# A nanobody against a bacterial acylphosphatase

The nanobody covered a face of bacterial acylphosphatase made of an arginine-bearing helix, neighbouring loops rich in aromatic residues, and the C-terminal strand.

Target sequence: MAKRLRLHGRVQGVFCRAYCSQYARLLKIHGAASNLADGTVQVFLNIDDPEMIRRYVSYLINNPKDFTFYGRIESVEEDDYSGSITGDYQF

Starting nanobody: DVQLVESGGGLVQPGGSLRLSCAASESISSDWYLAWYRQGPGEQRELVAVINGAGSTDYADSVKGRFTISRDNAKNMVYLLMSNLRPEDTAVYYCNRLDAEPWGQGTQVTVSS

A model of the two together, with the target as the first chain:
Amino acid sequence: MAKRLRLHGRVQGVFCRAYCSQYARLLKIHGAASNLADGTVQVFLNIDDPEMIRRYVSYLINNPKDFTFYGRIESVEEDDYSGSITGDYQF
Amino acid sequence: DVQLVESGGGLVQPGGSLRLSCAASESISSDWYLAWYRQGPGEQRELVAVINGAGSTDYADSVKGRFTISRDNAKNMVYLLMSNLRPEDTAVYYCNRLDAEPWGQGTQVTVSS
């Protein structure tokens, strides 16, 4: 199974999808990210490990590697997801 | 270890096009994230384009639709195709792995009539 995340805040036009991809690569997670019409960023993670998902979300919020990101994630929604992994930004 | 050398800059009129090249001193790993940055006079260096290991790209809003990043791992090259250039695009352009050091010399792009 996969996980669906929705990132809220100043997250479009600020390299958020590349930022998500950088942390996914660091943690060896595959997935995809998309800019949604409502101004959020959707992230699909192709894992079902709750501890790794929590670590990934923590890294996105805290940015411990100081990766380039010109925006701010203000909140993250999580949902289980059983569909195809698709997105504008594959990783 | 890896040196990335930028070239292809020059003087161009507004509305013109340039193709920047970046040559790596050794093989580009398929999992490297590669990027173009630029730095205008008195400004901080900013990320303008990125291409990840899967081939997905993202761009600064100021260049979206006008700039295209690409990579040719077989030739150890990264490219930035710039079109519809504006005076605001005047900067030294740098190629690097995303969030890596050190920096090369860059290549100057000047957009002026």
């Amino acid at each position: 199974m996969a996980k669906r995340l929705r990132l809220h805040g100043r997250v479009q036009g600020v390299f958020c999808r590349a930022y998500c991809s950088q942390y996914a690569r660091l943690l060896k997670i595959h997935g995809a990210a998309s800019n949604l019409a409502d101004g959020t960023v959707q992230v699909f993670l192709n894992i079902d490990d709750p501890e790794m998902i929590r670590r990934y979300v923590s890294y996105l919020i805290n940015n411990p590697k100081d990766f380039t990101f010109y925006g701010r994630i203000e909140s993250v929604e999580e949902d289980d997801y059983s569909g195809s992994i698709t997105g504008d930004y594959q990783f | 270890d890896v040196q990335l050398v930028e070239s292809g800059g020059g003087l161009v009129q507004p509305g013109g096009s340039l193709r920047l090249s970046c040559a790596a001193s050794e093989s580009i790993s398929s999992d490297w994230y590669l990027a173009w940055y630029r730095q205008g006079p008195g400004e901080q260096r900013e990320l303008v384009a990125v291409i990840n290991g899967a081939g997905s790209t993202d761009y600064a809003d100021s260049v979206k639709g006008r700039f295209t990043i690409s990579r040719d791992n077989a030739k150890n090259m990264v490219y930035l195709l710039m079109s519809n250039l504006r005076p605001e695009d005047t900067a030294v352009y740098y190629c690097n792995r995303l969030d890596a050091e050190p920096w090369g010399q860059g290549t100057q792009v000047t957009v002026s009539s």

Numbering is sequential along each chain and follows no antibody scheme. All structures and binding outcomes here were predicted by computer, not measured.

At the start, the binder's CDR1 met the target's helix, CDR2 ran from target F15 and R17 to the strand, and CDR3 reached target Q22, F67 and T68. Each trial was built on, and compared with, the best design so far, called the incumbent.

## Trial 1: A54D/S56V

In CDR2, A54 rested against target Q90, while S56 touched target Y89 and hydrogen-bonded to the Q90 backbone. With A54D/S56V, predicted binding was far weaker, and the complex could not be modelled reliably. Valine cannot make serine's side-chain hydrogen bond, though the added charge at 54 may also have mattered.

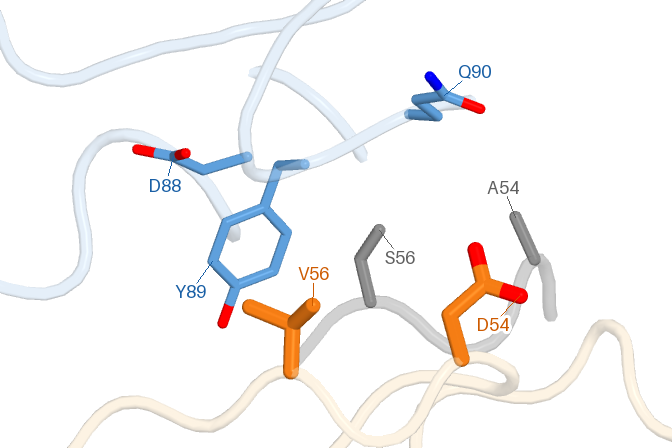
A54D/S56V beside target D88, Y89 and Q90, with old side chains gray, new ones orange and target residues blue. Here and below, any dashes link polar atoms that lie close in one sampled model; only those that persist from model to model count as bonds in the text.

## Trial 2: Y33L/N52S

Y33 in CDR1 lay along target S21, Q22 and R25, hydrogen-bonding to S21. N52 in CDR2 touched target Y89 and bonded to the Q90 backbone. Y33L/N52S left predicted binding about the same, so the starting design stayed. The hydrogen bonds from both positions vanished, but L33 found target A18 and Y89, and S52 still touched Y89. Binder V50 also reached A18, and S56 bonded to the target's D88 backbone, perhaps offsetting the losses.

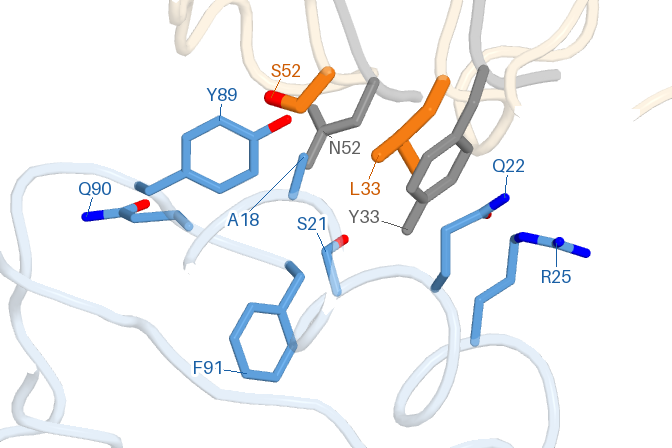
Y33L/N52S among target A18, S21, Q22, R25, Y89 and Q90.

## Trial 3: Y33R

Y33R put a positive charge in place of the ring lying against target S21, Q22 and R25. The modelled interaction got much weaker. The nanobody adopted a different pose, with R33 only grazing target Y70. Repulsion from target R25 was a plausible cause.

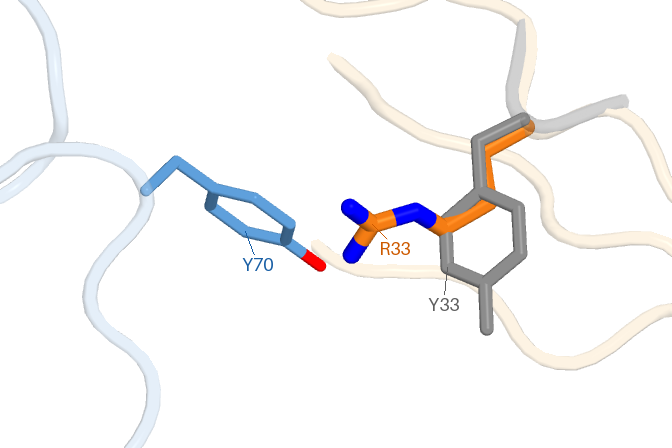
Y33R near target Y70, with the old binder laid onto the new pose.

## Trial 4: Y33F/N52T

Y33F/N52T removed the hydroxyl beside target S21 and the amide beside target Q90. The predicted effect was negative. F33 still met S21 and R25, and T52 touched target Y89, but neither made hydrogen bonds. Binder S56 traded its backbone partner from target Q90 to D88. Unlike leucine in trial 2, phenylalanine did not reach target A18 and may have compensated less, although the substitutions could not be separated.

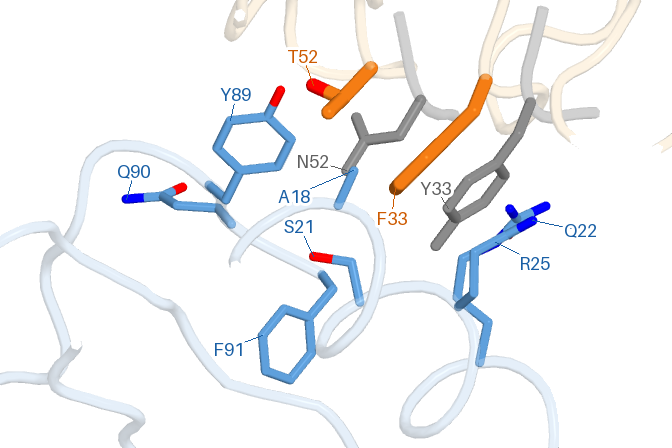
Y33F/N52T among target S21, Q22, R25, Y89 and Q90.

## Trial 5: D58I

D58 in CDR2 formed a salt bridge with target R17 and touched target F15 and Y89. D58I proved far inferior by the score. Isoleucine met target F15, T68 and Y70 instead, while binder Y33 and S56 lost hydrogen bonds to the target's backbone. The charge pair had probably helped position the whole nanobody.

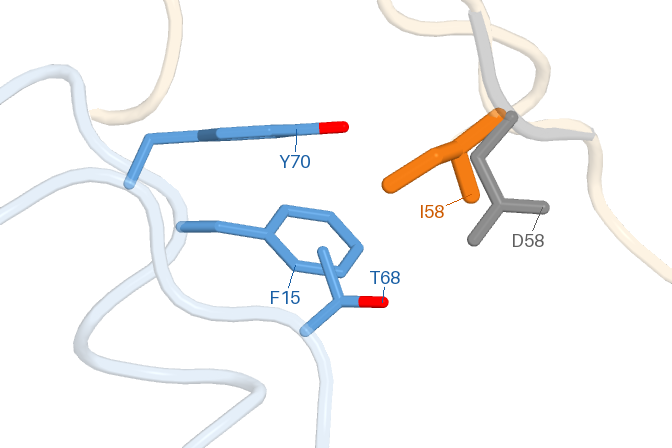
D58I near target F15, T68 and Y70, with the old binder laid onto the new pose.

## Trial 6: L98F

L98F enlarged a CDR3 side chain that leaned on target Q22. Predicted binding hardly changed, and leucine was retained. The ring added contacts with target A18 and T68, but binder D99 lost its hydrogen bond to Q22, so gain and loss may have cancelled.

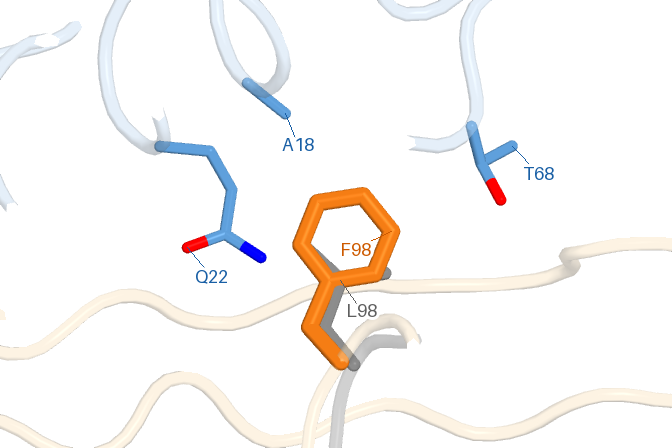
L98F beside target A18, Q22 and T68.

## Trial 7: Y59W

Y59W changed a CDR2 residue that only brushed target F15. The modelled interaction got stronger, and this design became the incumbent. W59 itself merely skimmed target G13, F15 and R17. Its neighbour D58, however, gained hydrogen bonds to the backbone of target R17 and A18, and binder K64 no longer sat near the like-charged R17. The benefit thus seemed indirect, coming from a better-seated aspartate.

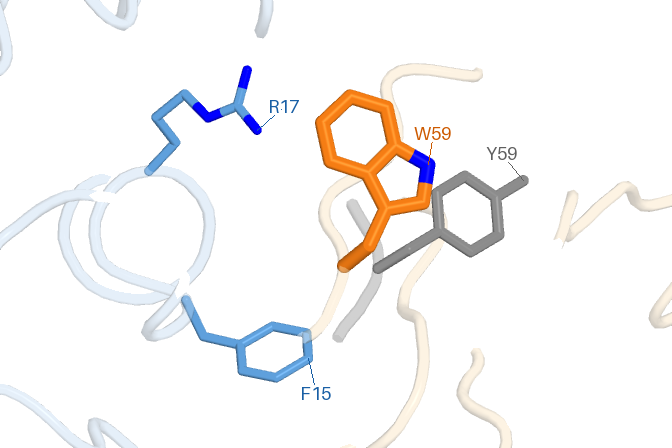
Y59W beside target F15 and R17.

## Trial 8: Y33P

Y33P replaced the tyrosine that still bonded to target S21 and lay against Q22 and R25. Predicted binding was stronger, and P33 joined W59 in the incumbent. Proline gave up S21 but kept Q22 and R25. Binder D31 lost a backbone bond to R25, while W32 gained contact with R25, V50 reached target A18, and the L98 backbone bonded to Q22. A compact, rigid residue may have let the surrounding loops settle closer.

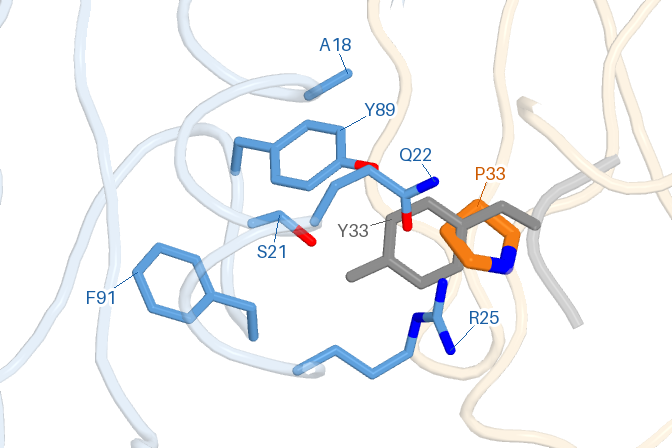
Y33P among target A18, S21, Q22 and R25.

## Trial 9: S56R

S56R lengthened the small residue that touched target Y89 and bonded to the Q90 backbone. The predicted effect was strongly negative, and no dependable binding arrangement emerged. Together with trial 1, this suggested that the strand's edge suited a short hydrogen-bonding side chain.

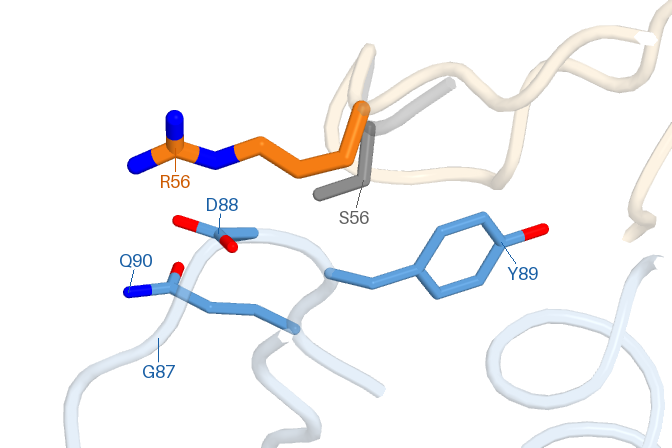
S56R beside target D88, Y89 and Q90.

## Trial 10: D99V

D99 in CDR3 hydrogen-bonded to target Q22 and T68, including the T68 backbone, and touched F67. D99V was inferior by the score. Valine made only glancing contact with F67, and binder D58 lost its bond to the target's A18 backbone. New bonds from binder Y37 to T68 and N52 to target S21 apparently could not replace the polar anchor.

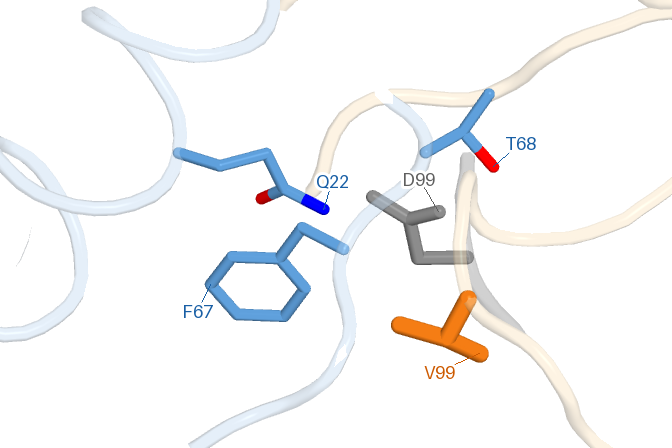
D99V beside target Q22, F67 and T68.

## Trial 11: D58M

By now, D58 paired with target R17, bonded to the A18 backbone and touched F15 and Y89. D58M made predicted binding far weaker, leaving the nanobody's placement uncertain. Backbone NH groups at the start of a helix commonly welcome a carboxylate, and methionine could presumably satisfy neither these nor the arginine.

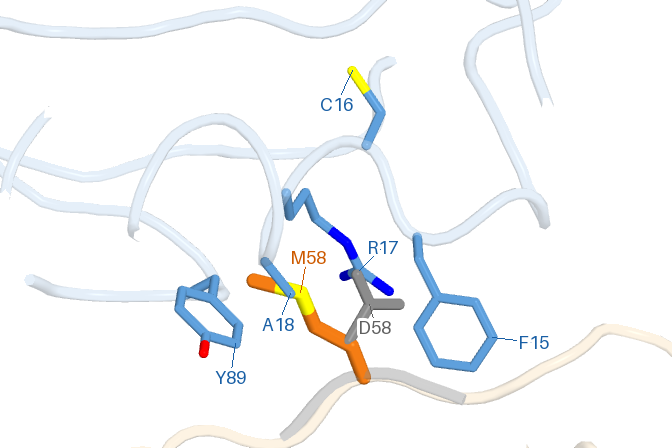
D58M near target F15, R17, A18 and Y89, with the variant laid onto the earlier design's pose.

## Trial 12: W32Y

W32Y exchanged the CDR1 ring resting on target R25 for a smaller one. The predicted effect was neutral, and tryptophan stayed. Tyrosine touched the same arginine, suggesting that either aromatic face served.

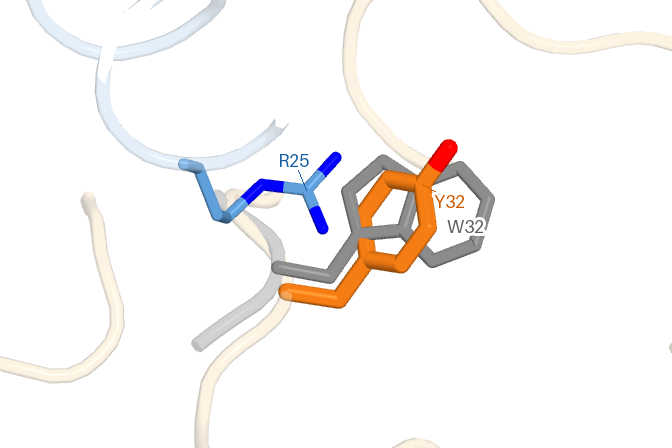
W32Y beside target R25.

## Trial 13: N52Y/D58N

N52Y/D58N altered both the amide bonded to the target's Q90 backbone and the carboxylate paired with target R17. The modelled interaction got much weaker, with no trustworthy pose. Asparagine keeps aspartate's shape but lacks its charge, a likely cost, although the bulky tyrosine could also have interfered.

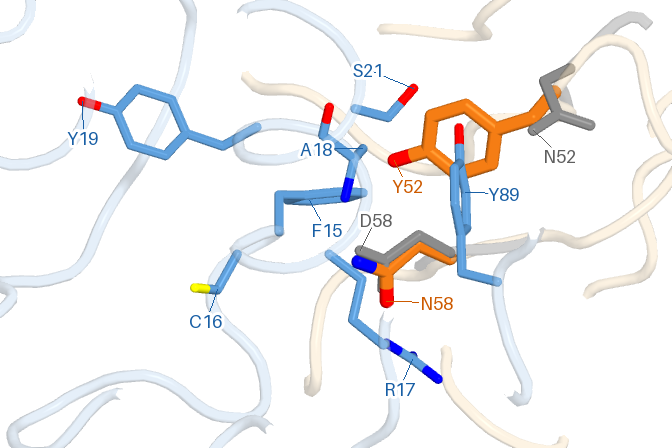
N52Y/D58N near target F15, R17, A18 and Y89, with the variant laid onto the earlier design's pose.

## Trial 14: N52T/D58N

N52T/D58N changed the same partners of target Q90 and R17, this time with a small residue at 52. It too was far inferior by the score and could not be placed with confidence. Bulk at 52 therefore could not explain both results. The lost charge was the common suspect, though N52T had also appeared in the weaker design of trial 4.

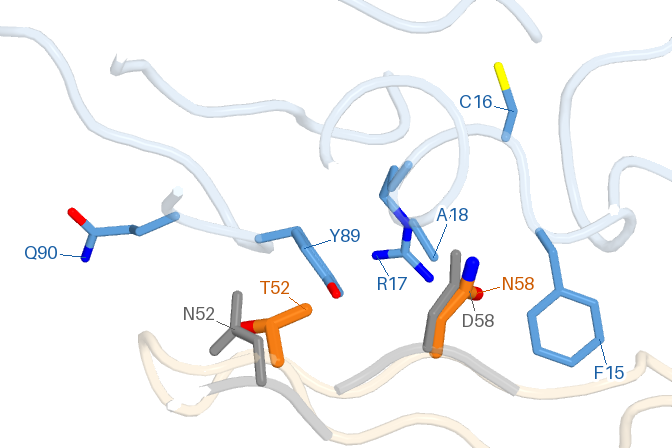
N52T/D58N near target R17, A18, Y89 and Q90, with the variant laid onto the earlier design's pose.

## Trial 15: D58S/D99S

D58S/D99S replaced the aspartates facing target R17 and A18, and target Q22, F67 and T68, respectively. Predicted binding was far weaker. S99 preserved the F67 and T68 interactions, losing only Q22. S58 still touched target F15 and Y89 but lost its hold on R17 and A18, making position 58 the likelier cause.

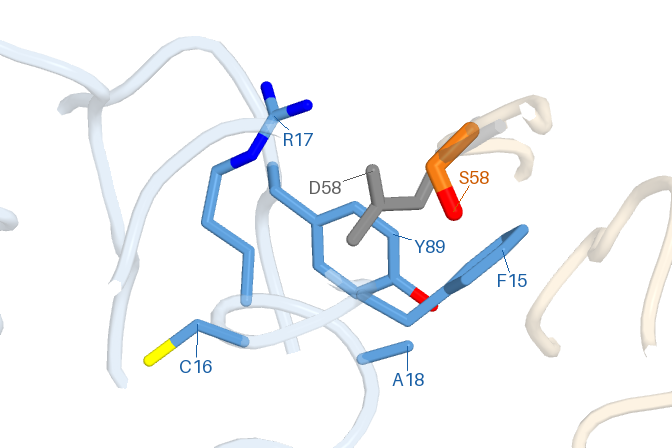
D58S among target F15, R17, A18 and Y89.

## Trial 16: S56L/D99S

S56L/D99S changed the serine bonded to the target's Q90 backbone and the aspartate bonded to target Q22 and T68. The predicted effect was heavily negative, and no reliable complex formed in the model. Since S99 had kept most contacts in trial 15, suspicion fell on the larger, nonpolar L56, although it was not tested alone.

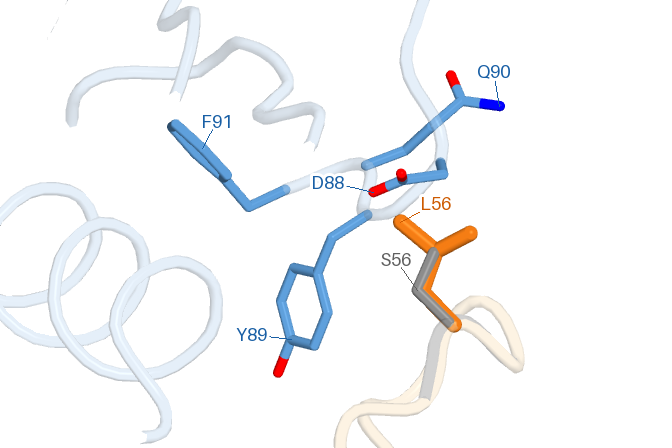
S56L beside target D88, Y89 and Q90, with the variant laid onto the earlier design's pose.

## Trial 17: W32D/D99E

W32D/D99E replaced the ring on target R25 and lengthened the acid facing target Q22, F67 and T68. The modelled interaction got stronger, giving a new incumbent. D32 formed a salt bridge with R25, and binder D31 regained its backbone bond to that arginine. E99 kept the F67 contact and the bonds to T68, while both it and binder L98 lost their hydrogen bonds to Q22. The new charge pair was a plausible explanation, but neither substitution was tried separately.

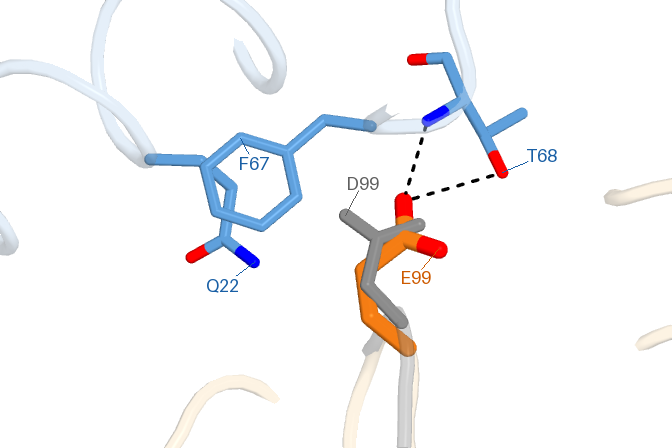
D99E beside target Q22, F67 and T68.

## The final design

The best design carried W32D/Y33P/Y59W/D99E. Its predicted binding was far stronger than that of the starting nanobody, and its interface was modelled with confidence.

Final nanobody: DVQLVESGGGLVQPGGSLRLSCAASESISSDDPLAWYRQGPGEQRELVAVINGAGSTDWADSVKGRFTISRDNAKNMVYLLMSNLRPEDTAVYYCNRLEAEPWGQGTQVTVSS

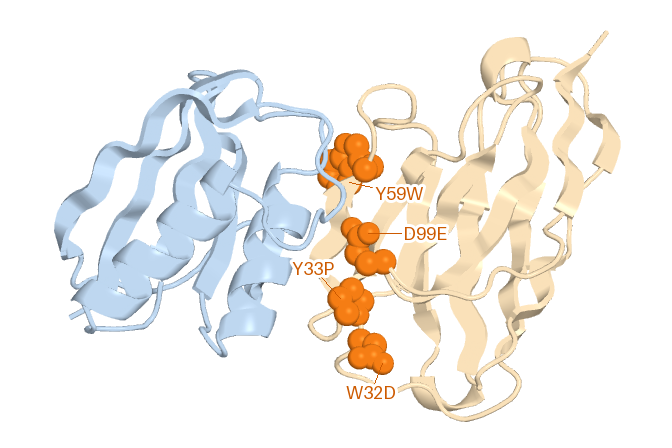
The whole final complex, with the target pale blue, the binder pale orange and side chains that differ from the start as orange spheres.

## What this target wants from a binder

Above all, the predictions favored aspartate at binder position 58, pairing with target R17 and accepting backbone hydrogen bonds near the start of the helix. Every design that replaced it fared far worse, and tryptophan at 59 appeared to support it. Along the target's strand, they favored a small serine at 56, with asparagine at 52, both bonding to the Q90 backbone.

Near target R25, the favored design had an acid at 32 and a compact proline at 33. At 99, a polar side chain able to bond to target T68 was preferred. Binder L47, V50 and A60 provided nonpolar cover for target F15, and L47 also met Y70, but these positions were never varied.

The predictions argued against removing the charge at 58, placing larger residues at 56, putting arginine at 33 or making 99 nonpolar. Extra aromatic bulk at 98 brought no predicted gain.